# Antibody Fv variants against the rice protein Os08g0218700

A loop glutamate, ringed by hydrogen-bonding side chains from CDR-H2, marked the site where an antibody Fv was modelled on the uncharacterized protein Os08g0218700/LOC_Os08g12160 of Oryza sativa subsp. japonica. The rest of the site was mostly helical.

Target sequence: AKEEKPVVVLPPAAAPGEAPSADAAAFVRSCCDTALQADRDGSSFCYYHLLPYAAFFEGNQVKVAEVAATILSTNLWVYVDQLRKVQGGAGKGDPNLNACVDDFSVAAGENITREALQSLGRLAAAGNGKRSKEDLENAQKWIKGVEKPYNGGIGKASGCEIGYLFTYSDDLPAQKTLGYTFDTASSLINHIKL

Starting design: VH: EVQLVQSGAEVKKPGASVKVSCKASGYTFTDYMIHWVRQAPGQGLEWIGWINPNSGNTYYNEKFQGRATLTADTSTSTAYLELSSLRSEDTAVYYCARHSTHAMFWYFDYWGQGTLVTVSS VL: DIVMTQSPDSLAVSLGERATINCKSSKSVLYSEWNKNYLAWYQQKPGQPPKLLIYWASTRESGVPDRFSGSGSGTDFTLTISSLQAEDVAVYYCQQYYKYPTFGQGTKVEIK

All structures and outcomes came from a structure prediction model, not from an assay. Each variant was built on and compared with the incumbent, the best design so far. Binder residues are marked VH or VL, unmarked residues belong to the target, and numbering is sequential along each chain.

## 1. VL K99N

VL K99N, in CDR-L3, left predicted binding about the same, and the starting design remained the incumbent. The lysine had formed a salt bridge with D170, whereas the neutral asparagine only grazed F166, S169 and D170. VL K27 picked up a salt bridge to D170, which may have compensated.

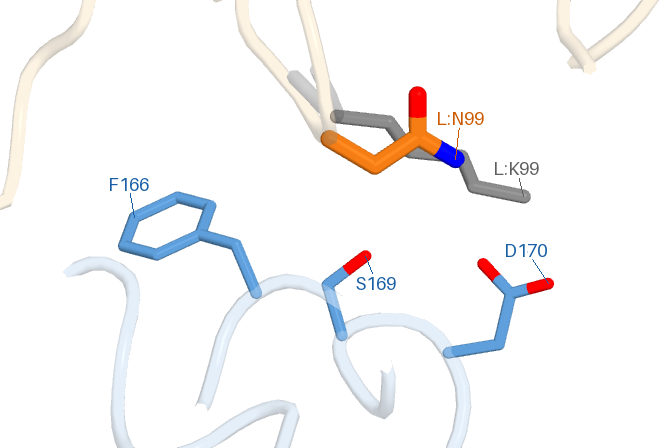
VL K99N near F166, S169 and D170, with the old side chain gray, the new one orange and target residues blue. In every panel, a dashed line is a polar contact in that particular model; the discussion ignores those that don't recur across predictions.

## 2. VL Y100I

The CDR-L3 variant VL Y100I was predicted to bind more weakly and was dropped. Isoleucine still lay against F166 but could not reproduce the tyrosine's hydrogen bond to the G163 backbone. Losing that polar anchor was a plausible cause, although contacts also shifted elsewhere.

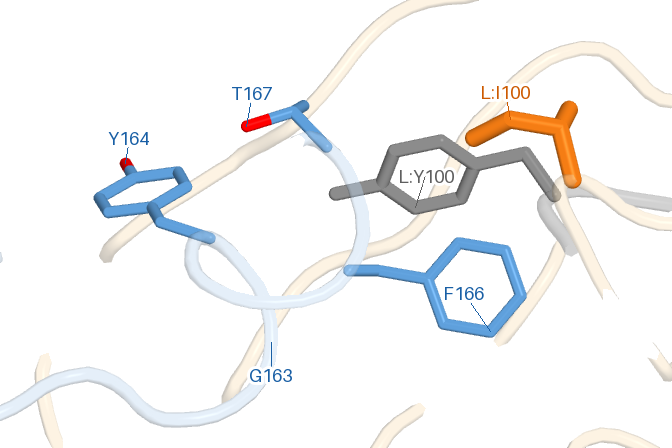
VL Y100I beside G163, Y164, F166 and T167.

## 3. VH M33Y

With VH M33Y in CDR-H1, the Fv was predicted to bind far more tightly, and it became the incumbent. Methionine had hardly reached E161, the loop glutamate. Tyrosine packed against I154, E161 and G163, and hydrogen-bonded to E161 and the G163 backbone. A rigid ring tipped with a hydroxyl probably suited this spot by filling space while satisfying polar groups.

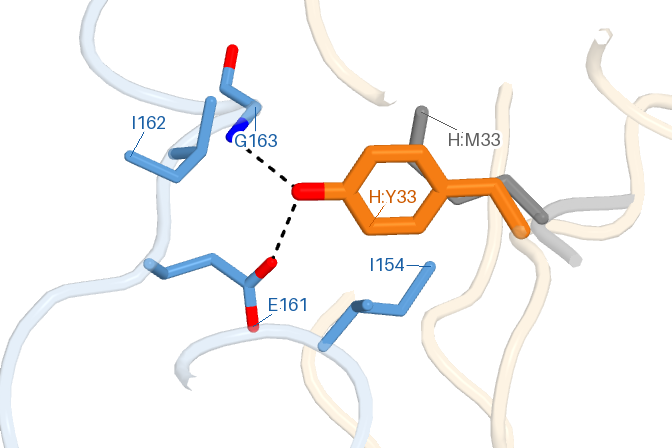
VH M33Y with I154, E161, I162 and G163.

## 4. VH A103S

The calculation was indifferent to VH A103S in CDR-H3, so it was not kept. Alanine had made only glancing contact with Y150, I162 and F166. Serine hydrogen-bonded to Y150 and D183 and rested on G179, but VH Y33 lost its packing against I154 and E161, possibly cancelling the gain.

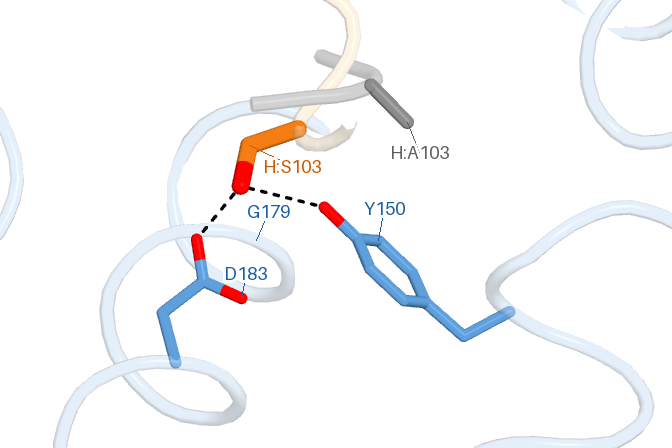
VH A103S near Y150, G179 and D183, with the old binder superimposed on the new pose.

## 5. VH T58L

VH T58L, in CDR-H2, made no appreciable difference to predicted binding and was set aside. Both residues hydrogen-bonded to Y164 through their own backbone, an interaction that needs no particular side chain.

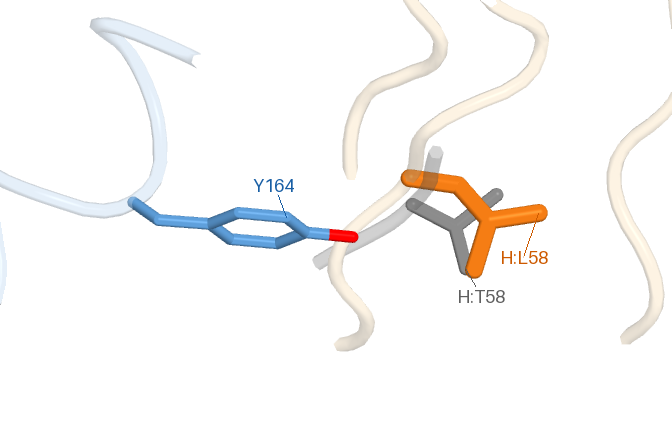
VH T58L next to Y164.

## 6. VH A103F

By the model, VH A103F was about as likely to bind as the incumbent, which stayed in place. The ring reached Y150, I154 and I162, a hydrophobic patch that alanine had left largely uncovered. However, neighboring VH M104 lost contact with Y150, suggesting that the bulky ring traded one contact for another.

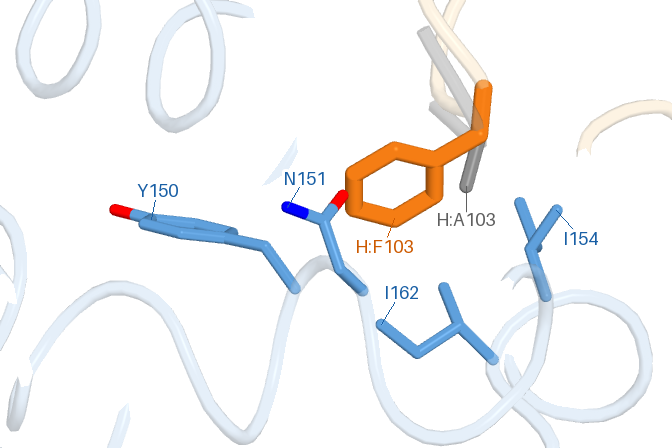
VH A103F with Y150, N151, I154 and I162.

## 7. VH A103I

VH A103I was favored by the calculation and joined VH M33Y in the incumbent. Isoleucine turned alanine's marginal contact with I162 into packing, with no contacts lost elsewhere. Since serine and phenylalanine had each gained and lost contacts, a medium-sized aliphatic side chain may have fitted without disturbing its neighbors.

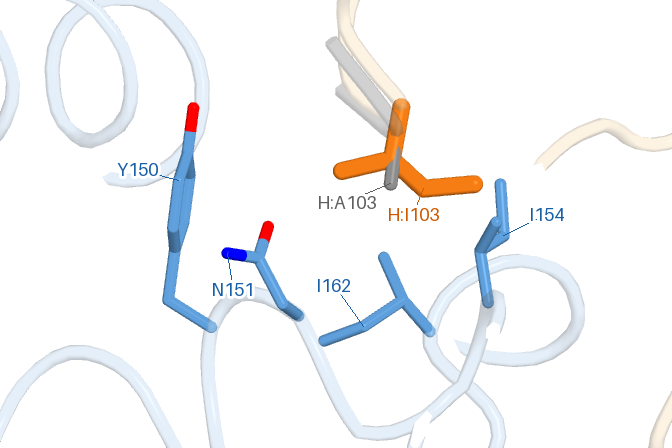
VH A103I with Y150, N151, I154 and I162.

## 8. VH H102N and VH F105I

Together, the CDR-H3 mutations VH H102N and VH F105I left predicted binding essentially unchanged, and neither was retained. Histidine had packed against Y180 and hydrogen-bonded to D183; asparagine instead lay against G179 and hydrogen-bonded to Y150. Isoleucine preserved phenylalanine's contact with Y180. The pair seemed to exchange comparable interactions, though their separate effects were unresolved.

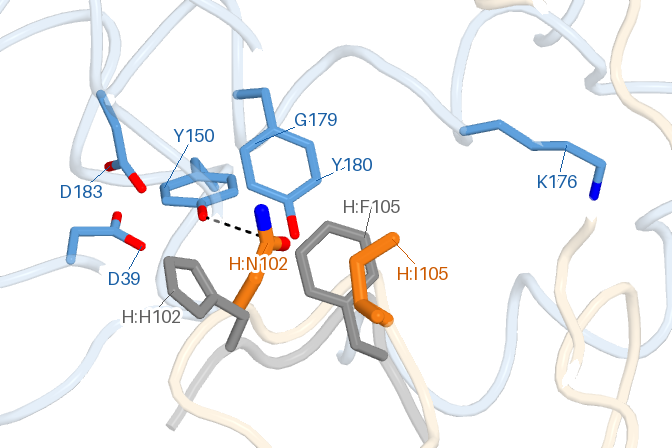
VH H102N and VH F105I among D39, Y150, K176, G179, Y180 and D183.

## 9. VL Y98Q

The calculation slightly disfavored VL Y98Q in CDR-L3, and the tyrosine stayed. Glutamine kept the hydrogen bond from its backbone to K176 but no longer packed against that lysine, and VL Y38 lost its bond to the K176 backbone. An aromatic face probably covered the lysine's aliphatic stem better than a flexible amide side chain did.

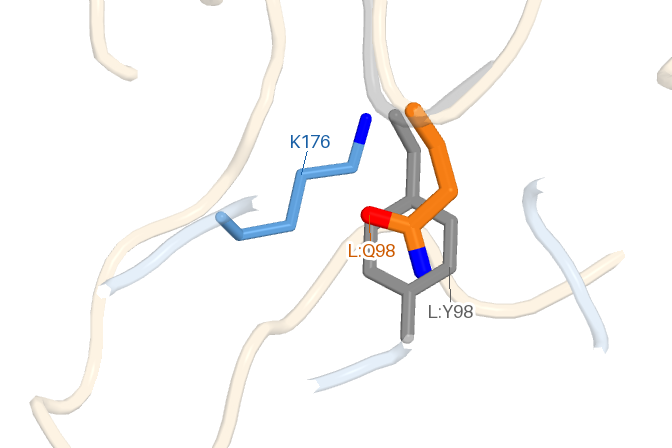
VL Y98Q beside K176.

## 10. VH F105Y and VL Y98F

Combining VH F105Y with VL Y98F gave about the same predicted binding, so the incumbent stood. VH Y105 kept the contact with Y180, added one with G179, and hydrogen-bonded to the backbone of K176, G179 and Y180. VL F98 retained the tyrosine's packing and backbone bond with K176, suggesting that the hydroxyl there was dispensable. The contacts did not clearly explain why the added bonds brought no gain, although VL W34 lost its packing against Y180.

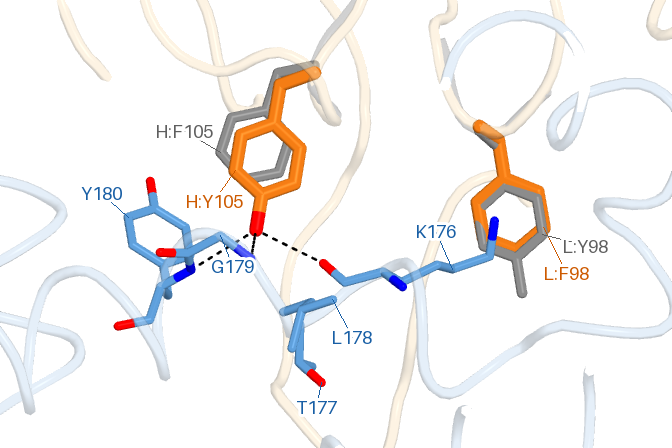
VH F105Y and VL Y98F along the stretch from K176 to Y180.

## 11. VH M104F and VH F105Y

The variant carrying VH M104F and VH F105Y was predicted to bind slightly more tightly, and both mutations were carried forward. Phenylalanine occupied the same pocket as methionine, lined by Y150, I162, F166, Q175 and L178, and its rigid ring may have filled it more snugly. VH Y105 stayed against Y180 while adding packing with K176 and G179 and hydrogen bonds to their backbone. Neither mutation was tested alone, so the small gain belonged to the pair.

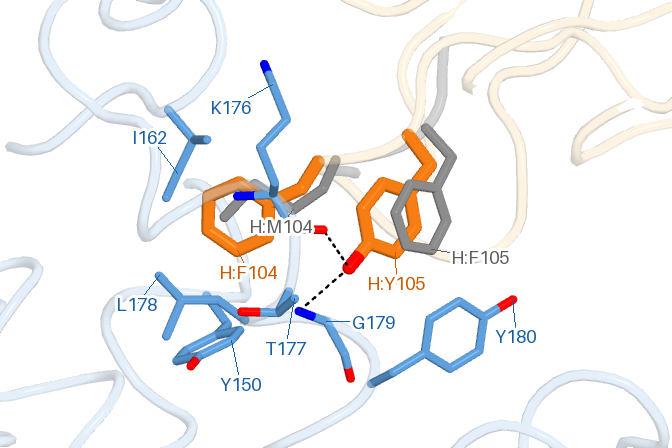
VH M104F and VH F105Y with Y150, I162 and K176 through Y180.

## 12. VH Y105Q

VH Y105Q made the Fv less likely to bind, by the model, and was discarded. Glutamine still touched Y180 and hydrogen-bonded to the K176 backbone, but it lost the bond to G179 and the packing against K176 and G179. This helical surface apparently preferred a broad ring to a slender polar side chain, perhaps because glycine leaves room for one.

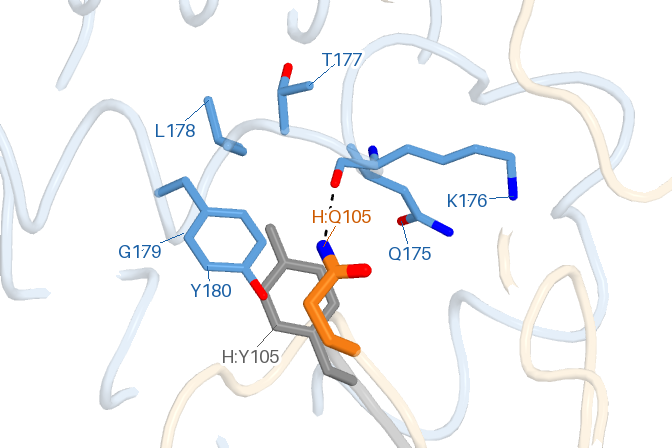
VH Y105Q along the stretch from Q175 to Y180.

## 13. VH T58I

VH T58I was neither favored nor disfavored by the calculation, and threonine was retained. As with leucine, the hydrogen bond from the binder's backbone to Y164 persisted, consistent with a side chain that contributed little.

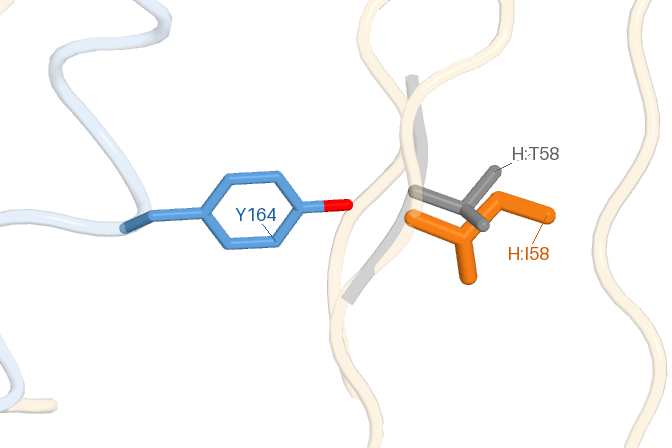
VH T58I next to Y164.

## 14. VH Y59F and VH F104I

For VH Y59F together with VH F104I, weaker binding was predicted, and the incumbent was kept. In CDR-H2, VH F59 lay against Y164 as the tyrosine had. In CDR-H3, VH I104 held on to F166, Q175 and L178 but fell short of Y150 and I162, while VH Y105 lost packing with K176 and G179. An underfilled pocket was a plausible explanation, but the missing hydroxyl at VH 59 could not be excluded.

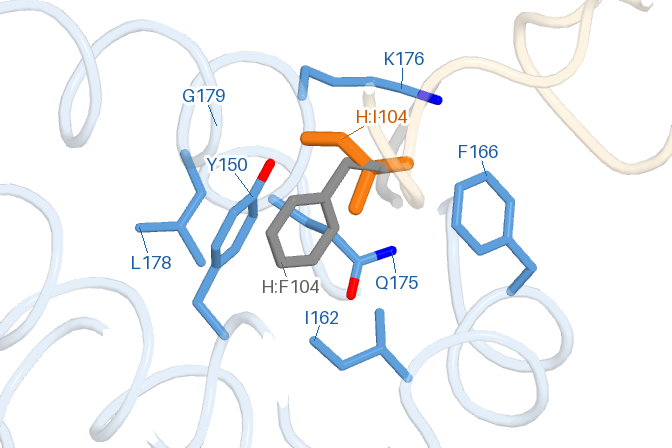
VH F104I among Y150, I162, F166, Q175, K176, L178 and G179.

## The best design

The best design was variant 11, which carried VH M33Y, VH A103I, VH M104F and VH F105Y. It was predicted to bind far more tightly than the starting design, and its interface was modelled with confidence.

Final sequence: VH: EVQLVQSGAEVKKPGASVKVSCKASGYTFTDYYIHWVRQAPGQGLEWIGWINPNSGNTYYNEKFQGRATLTADTSTSTAYLELSSLRSEDTAVYYCARHSTHIFYWYFDYWGQGTLVTVSS VL: DIVMTQSPDSLAVSLGERATINCKSSKSVLYSEWNKNYLAWYQQKPGQPPKLLIYWASTRESGVPDRFSGSGSGTDFTLTISSLQAEDVAVYYCQQYYKYPTFGQGTKVEIK

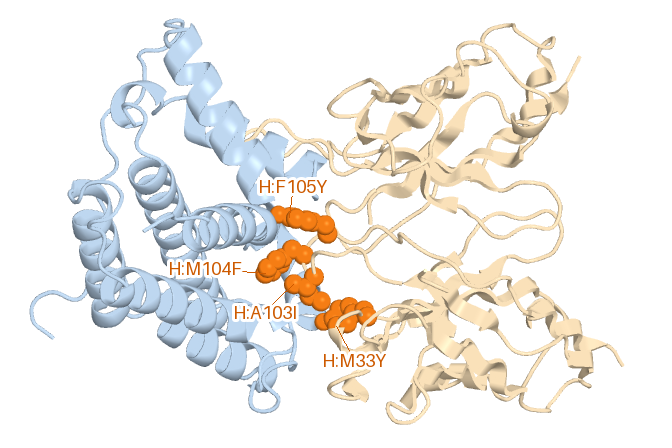
The whole final complex, with the target pale blue, the binder pale orange and side chains that differ from the start as orange spheres.

## What the predictions favored

Around E161 and G163, the predictions favored aromatic residues able to hydrogen-bond: above all tyrosine at VH 33, and also tyrosine at VL 100. VH N52, VH S55 and VH N57 supplied further bonds to E161, while VH W50, VH W106, VL Y31, VL W34 and VL W56 provided aromatic packing across the site, although none of these was varied.

Near Y150 and I162, the preferred arrangement was a medium-sized aliphatic residue at VH 103 beside a large hydrophobic one at VH 104. The best combination paired phenylalanine at VH 104 with tyrosine at VH 105, which lay along the helix from K176 to Y180, and kept an aromatic ring at VL 98 against K176. VH 58 and VL 99 tolerated the replacements tried, without benefit.

By these predictions, the changes to avoid were replacing interface tyrosines with glutamine at VH 105 or VL 98, or with isoleucine at VL 100, and possibly shortening the side chain that filled the pocket at VH 104.